User: The target is shikimate dehydrogenase from Bacteroidota.

Target sequence: MLPFLDALDADAQSIGAVNTIKIQNGKRIGYNTDHYGFVESLKPYLTANHKSALILGTGGASKAIAFALNTLNIPFSFVSRTPDSKNCLGYDALSSEIIAAHQIIINCTPLGTHPKIELYPPISYQGISKDHLLFDLIYNPSQTQFLKFGLKAKATAVNGLRMLELQAEKSWGIWNS

Starting minibinder: MEFKFVEAVRFKDDTGYIEVEFEGKKRRFSLEIKAKEVTLFITPEGRVIARGPNGIFLPAKEE

Predicted structure:
Amino acid sequence: MLPFLDALDADAQSIGAVNTIKIQNGKRIGYNTDHYGFVESLKPYLTANHKSALILGTGGASKAIAFALNTLNIPFSFVSRTPDSKNCLGYDALSSEIIAAHQIIINCTPLGTHPKIELYPPISYQGISKDHLLFDLIYNPSQTQFLKFGLKAKATAVNGLRMLELQAEKSWGIWNS
Amino acid sequence: MEFKFVEAVRFKDDTGYIEVEFEGKKRRFSLEIKAKEVTLFITPEGRVIARGPNGIFLPAKEE
């Protein structure tokens, strides 16, 4: 998908996406540390009320999030403009009732990232309550419109900065192991 | 861990070398994998983490 790779780490293979490249003995080895960063940044906020999740987007980062949620035994559905599988919902299907039923909502889309900070995923924000955890992979701005809607509803709102720090630290460890 | 972000640097010719000014100090880095544009994340301990235009972390070494 990007530079030619000679091999993949087992997690990157299972995820089907790479976010880190190590050169060892002239070989390019692909890794993925997104799932590590996500799990470690999410854990402090998880409660028993967080029973299921929506993953907004279907790209490489969303694959790592899905892998992480499976590891945590949290059921989820993807959300896409063009749903093409039974575990993927279209945005048109996201009624307030569906939003209320999925306490964890993860934005894996670029909507709301600098410089177009006014953008946000087109979900039914009326369904969000204090029992929700909204996680945005975006770290700039620190409060996206997606997160601001959650804060207005008294939900837990987490941006992607801690996830970025943790995944980057893991990648550093990979390079220096 | 605290990260500091340096603005992305665009290379004319994919040389794989980056020179930036950070906290009044000139610092030079090399990339083992060349990219036309990278963002640097530099920790207070001086660890360097480069990220290419496709969101891939790339190894970088301070010279």

Model: All structures and binding effects discussed here are predictions, not experimental measurements.

User: What does the binder mutation F57->R do?

Model: It is computed to be strongly unfavorable. F57 rests against target L164, Q167, A168, S171 and W175, while its backbone hydrogen-bonds to target N19 and I21. With arginine, no reliable complex is predicted, probably because this largely nonpolar pocket accommodates a charge poorly.

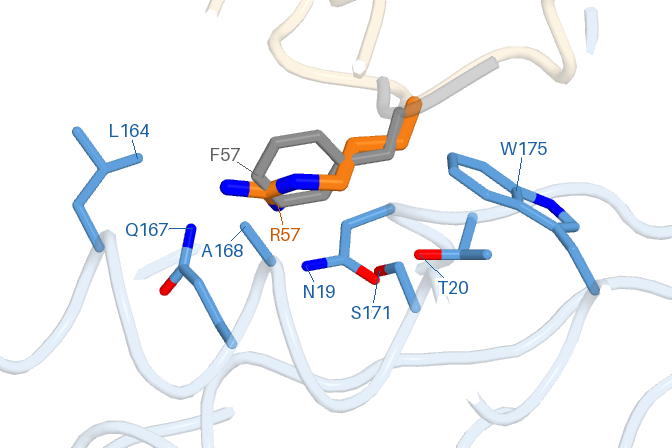
F57->R, with the old side chain gray, the new one orange, and target residues including L164 and W175 blue. These views use one predicted model apiece and draw its polar contacts as dashes; the description keeps to bonds found in a majority of the models.

User: How about F41->P?

Model: This is also computed to be highly unfavorable. F41 touches target L164 from a binder strand, and the variant has no dependable placement. Proline removes the aromatic ring and a backbone hydrogen-bond donor, so it may disturb both contact and fold.

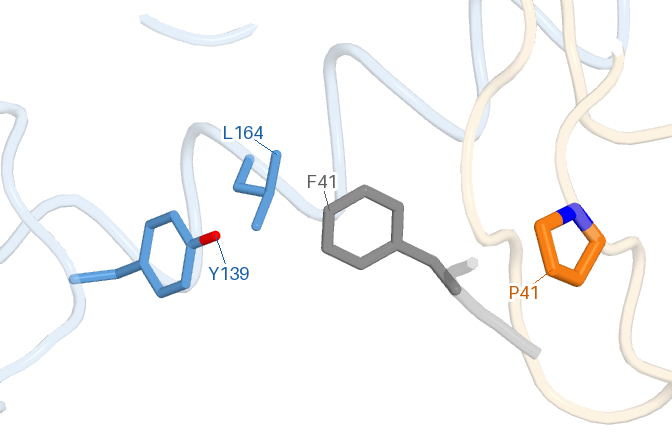
F41->P laid onto the parent's pose, near target Y139 and L164.

User: And R51->V with F57->S?

Model: The pair is computed to be very unfavorable. Binder R51 only grazes target Y139 and L164, whereas F57 fills a pocket. The variant's binding mode is uncertain. Serine may leave that pocket empty, but neither mutation is isolated.

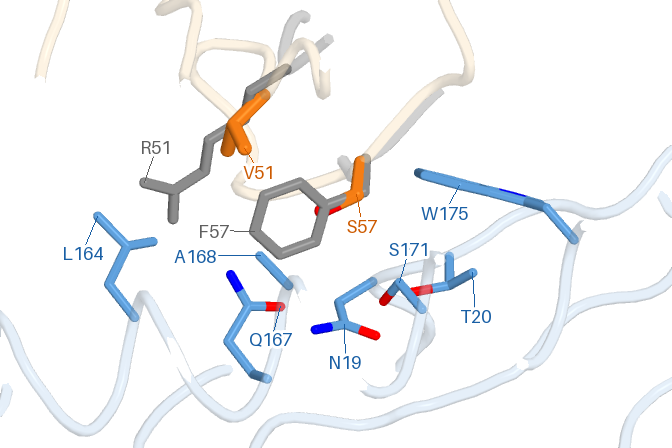
F57->S and R51->V, with target L164, A168 and W175.

User: What happens with F5->K?

Model: Its computed effect is about neutral, so the parent sequence stays. Binder F5 meets target Y139, L161 and L164, and lysine keeps only Y139. Binder F3 picks up L164 as F57 loses it, which may partly compensate.

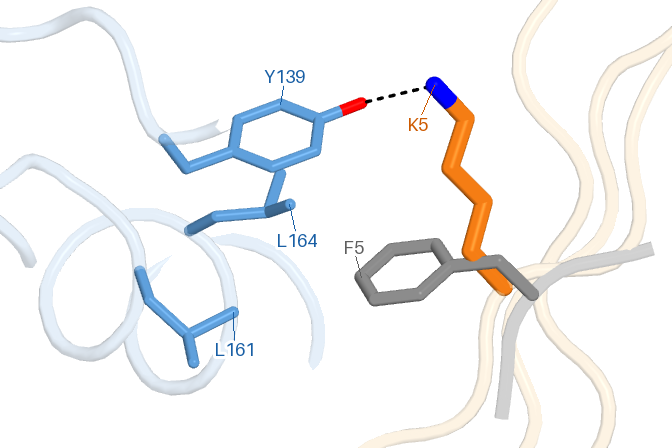
F5->K beside target Y139, L161 and L164.

User: Does I49->F change anything?

Model: It is computed to be roughly neutral and is not kept. Both side chains reach target A168, W172 and W175, suggesting room for either hydrophobic shape. Binder F41 gains target Y139, while binder F5 loses target L161.

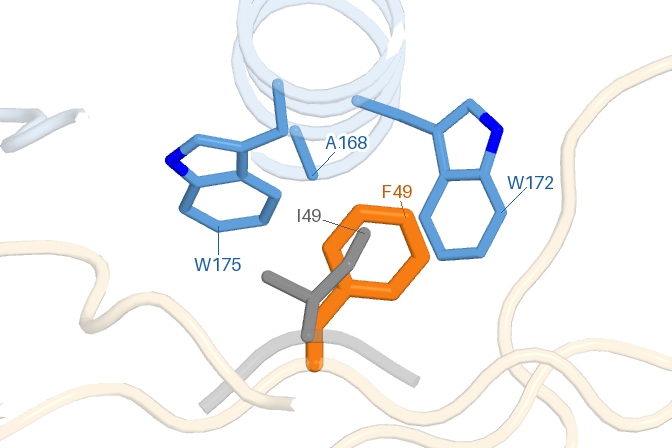
I49->F against target A168, W172 and W175.

User: What about I56->V plus L58->V?

Model: Together they are computed to be unfavorable. Binder I56 touches target L2, N19 and I21, but the shorter valine reaches only N19. Binder position 58 skims target W175 either way, and binder F5 loses target L164. Either mutation could be responsible.

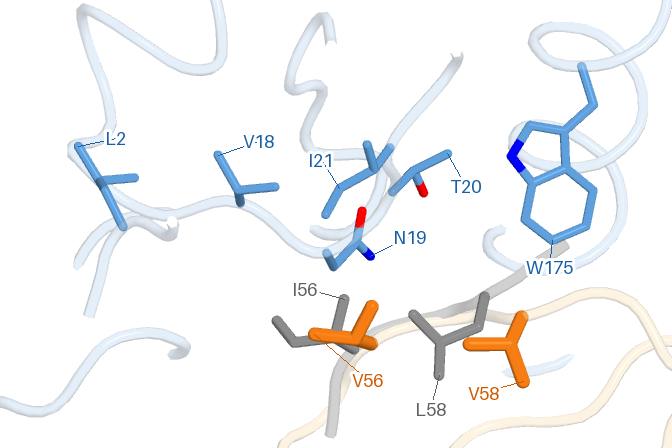
I56->V and L58->V, with target L2, N19, I21 and W175.

User: How does F57->L fare?

Model: Leucine is computed to be unfavorable. It retains target Q167, A168 and W175 and the backbone bond to N19, but loses L164, S171 and the backbone bond to I21. Being hydrophobic seems insufficient here without the breadth of a ring.

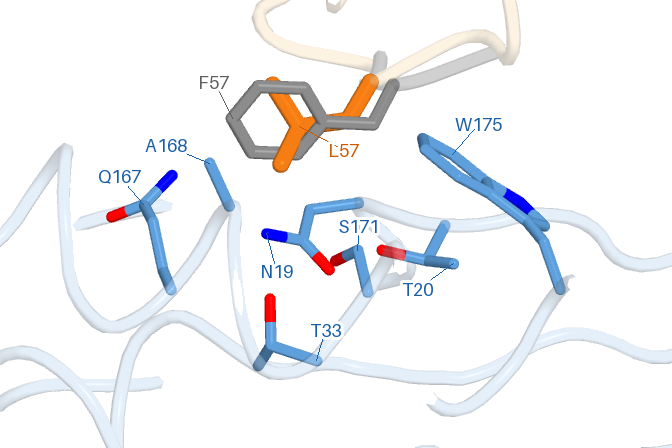
F57->L among target N19, Q167, A168 and W175.

User: And P59->K?

Model: This mutation is computed to be favorable and enters the parent sequence. Proline and lysine both lie against target W175 from a binder loop, so the contacts do not explain the gain.

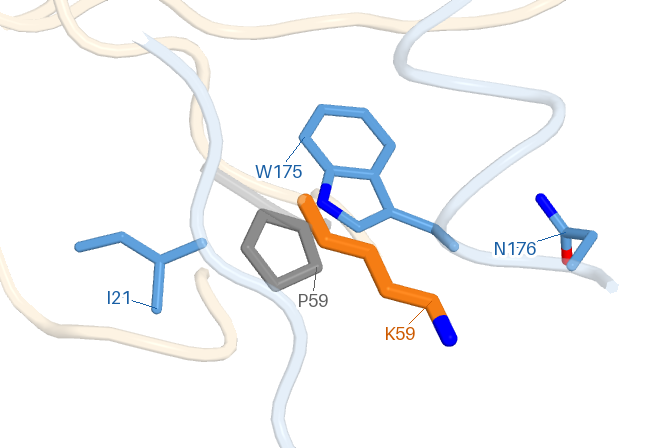
P59->K near target I21, W175 and N176.

User: What do E32->L and T43->K do together?

Model: The computed result is strongly unfavorable. In the parent, binder E32 touches target I23, and binder T43 has no lasting target contact. The variant cannot be placed reliably, and the pair alone does not show which mutation matters.

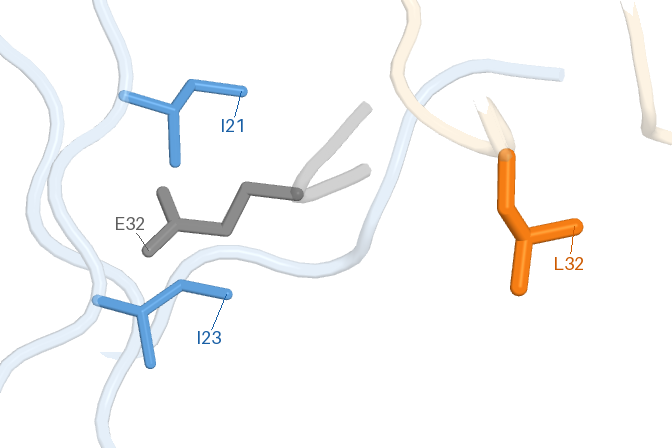
E32->L laid onto the parent's pose, near target I21 and I23.

User: What about F3->Y?

Model: It is computed to make little difference, so F3 stays. Tyrosine keeps the contact with target E165 and adds a hydrogen bond to E169. That bond may simply replace equally good ones with water.

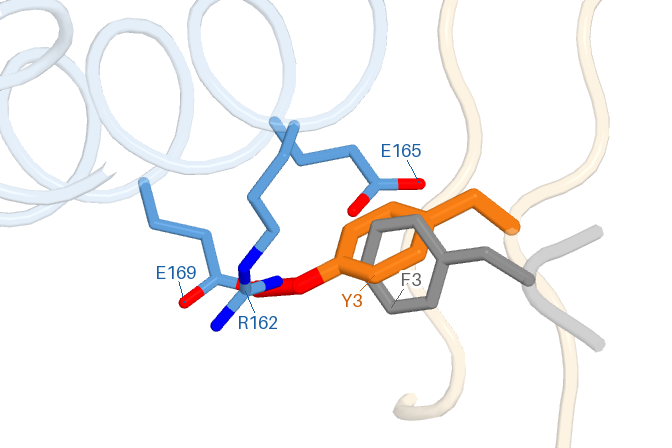
F3->Y with target R162, E165 and E169.

User: How does F57->W compare?

Model: Tryptophan is computed to be favorable and is carried forward. It keeps the backbone bond to target N19 and the pocket contacts with L164, Q167, A168, S171 and W175, and adds a hydrogen bond to Q167. Its larger ring, carrying an NH donor, plausibly suits this pocket's polar edge. Binder R51 also gains target L164, although binder I49 and I56 lose target W172 and I21, respectively.

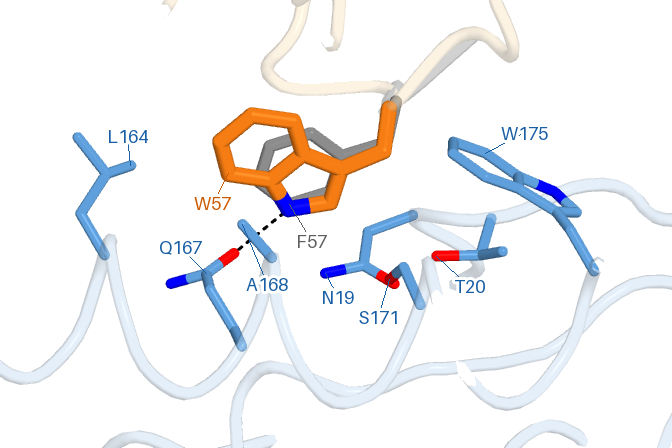
F57->W among target L164, Q167, S171 and W175.

User: And R47->K with I56->N?

Model: This variant is computed to be favorable and becomes the parent sequence. Binder position 47 still touches target W172, and position 56 still touches target N19. Elsewhere, binder E2 forms a salt bridge with target R162. That may contribute, but neither mutation can be credited alone.

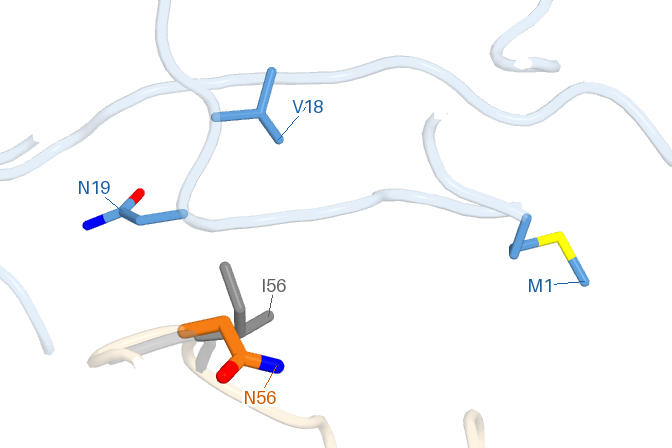
I56->N beside target M1, V18 and N19.

User: What comes of E32->F with K61->E?

Model: The combination is computed to be unfavorable. Binder positions 32 and 33 both lose target I23, and binder E2 loses its salt bridge to target R162. Binder position 61 makes no persistent target contact with either charge.

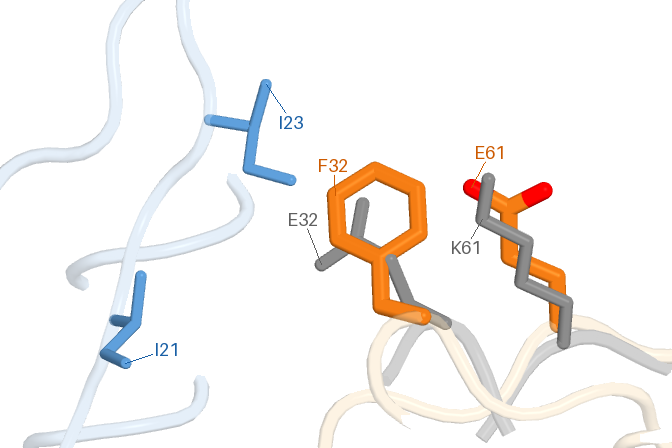
E32->F and K61->E, with target I21 and I23.

User: What about E2->R?

Model: Reversing this charge is computed to be highly unfavorable. Glutamate pairs with target R162, whereas arginine would probably repel it. No trustworthy bound arrangement emerges.

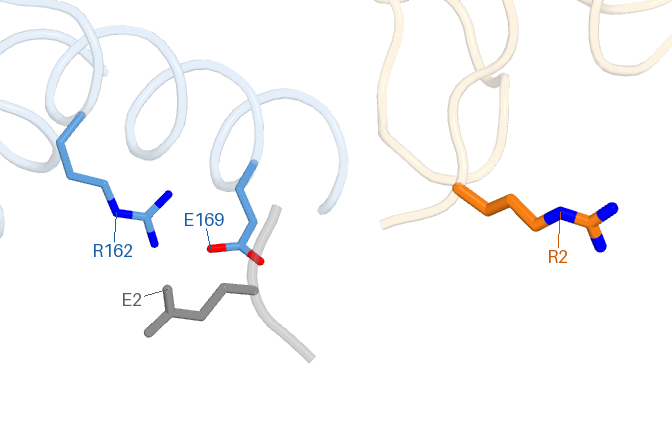
E2->R laid onto the parent's pose, near target R162 and E169.

User: And E32->F alone?

Model: Alone, it is computed to be strongly unfavorable. The target I23 contacts and R162 salt bridge again disappear, despite a new hydrogen bond from binder R51 to target Q167. K61->E apparently softens the penalty in the earlier pair, for reasons the contacts do not reveal.

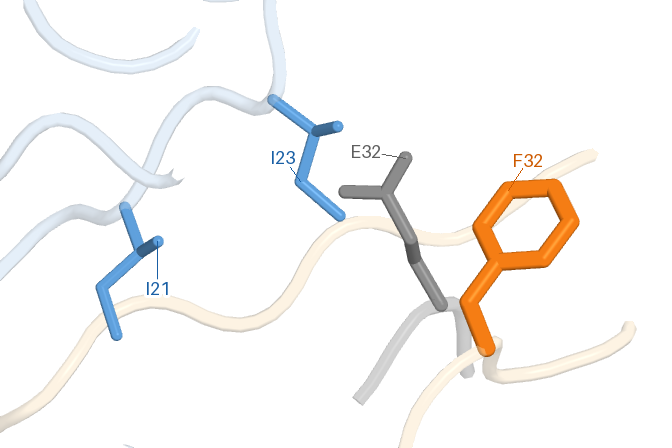
E32->F near target I21 and I23.

User: How does W57->M do?

Model: Methionine is computed to be unfavorable. It holds target A168, S171 and W175 and the backbone bond to N19, but gives up L164 and Q167, including the Q167 hydrogen bond. Binder I49 regains target W172, yet as with leucine, the pocket seems better served by an aromatic ring.

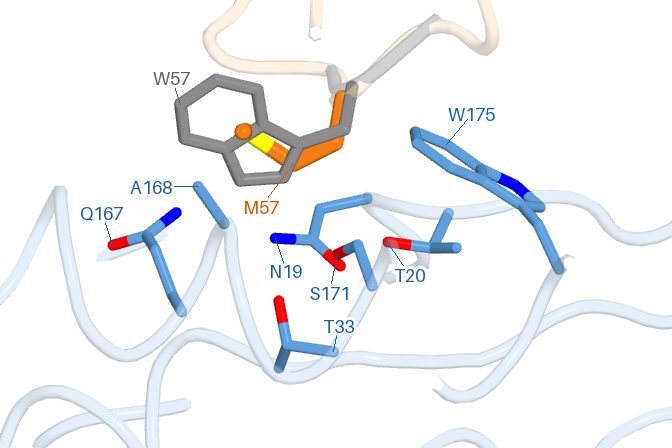
W57->M among target Q167, A168, S171 and W175.

User: What about E2->R plus I49->L?

Model: This pair is computed to be very unfavorable. In the parent, binder E2 pairs with target R162 and binder I49 meets target A168 and W175; the variant has no convincing placement. E2->R does that by itself, so leucine's effect remains unknown.

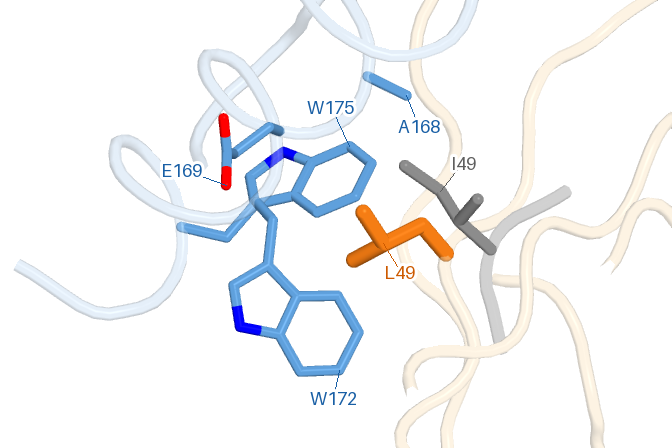
I49->L laid onto the parent's pose, near target A168, W172 and W175.

User: And L58->W?

Model: The computed effect is strongly unfavorable. Both residues merely brush target W175, but binder E2, E32 and I33 lose packing with target R162, I23 and I21, respectively. Binder K4 also approaches the like-charged target R162. The extra bulk may shift how the binder sits.

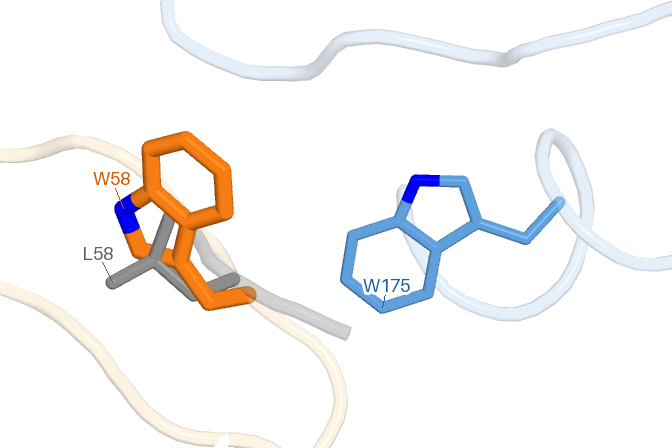
L58->W beside target W175.

User: What does E32->L do by itself?

Model: It is computed to be highly unfavorable, even without T43->K. Glutamate lies against target I23, while leucine yields no reliable complex. Both hydrophobic replacements fare poorly despite that nonpolar neighbor, suggesting this binder loop depends on glutamate's charge or polarity.

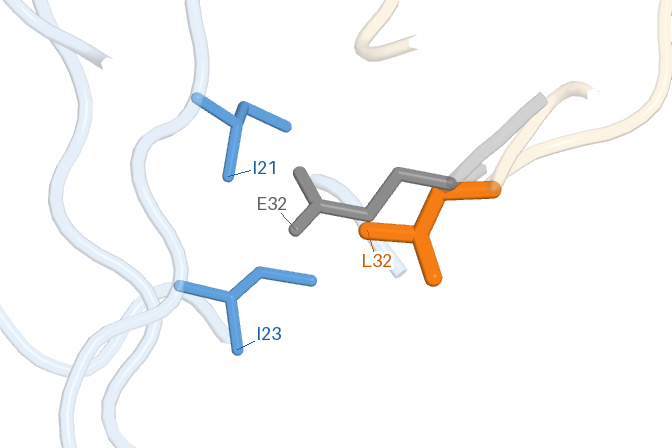
E32->L laid onto the parent's pose, beside target I21 and I23.

User: Which design is best overall?

Model: The variant carrying R47->K, I56->N, F57->W and P59->K is computed to be far more favorable than the start, with a confidently predicted interface.

Its sequence: MEFKFVEAVRFKDDTGYIEVEFEGKKRRFSLEIKAKEVTLFITPEGKVIARGPNGNWLKAKEE

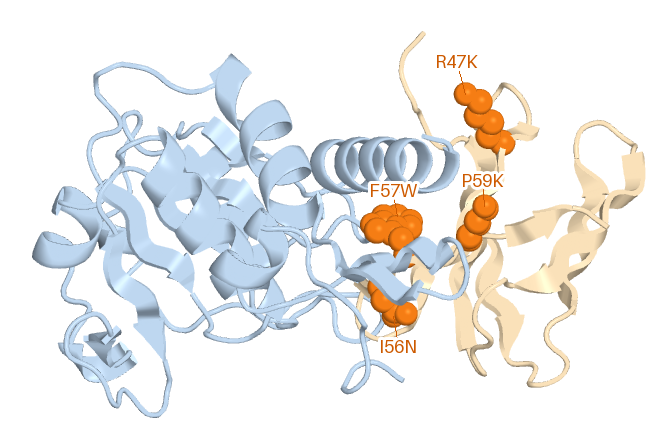
The final complex, with the target pale blue, the binder pale orange, and side chains differing from the start as orange spheres.

User: What does this target want from a binder?

Model: The predictions favor a large aromatic at binder position 57, preferably tryptophan, sitting between target L164, A168, S171 and W175, hydrogen-bonding to Q167 and pairing its backbone with N19. Around it, hydrophobic binder residues cover the target: I33 meets I21 and I23, F41 meets Y139 and L164, and isoleucine or phenylalanine at 49 meets A168 and W175.

They also favor glutamate at binder position 2, opposite target R162, along with glutamate at 32 and lysine at 59. Binder K47 and N56 are supported only as a pair, while tyrosine at 3 and lysine at 5 are tolerated in earlier parents.

On the binder, they argue against nonaromatic residues at 57, proline at 41, arginine at 2, hydrophobic replacements at 32 and tryptophan at 58.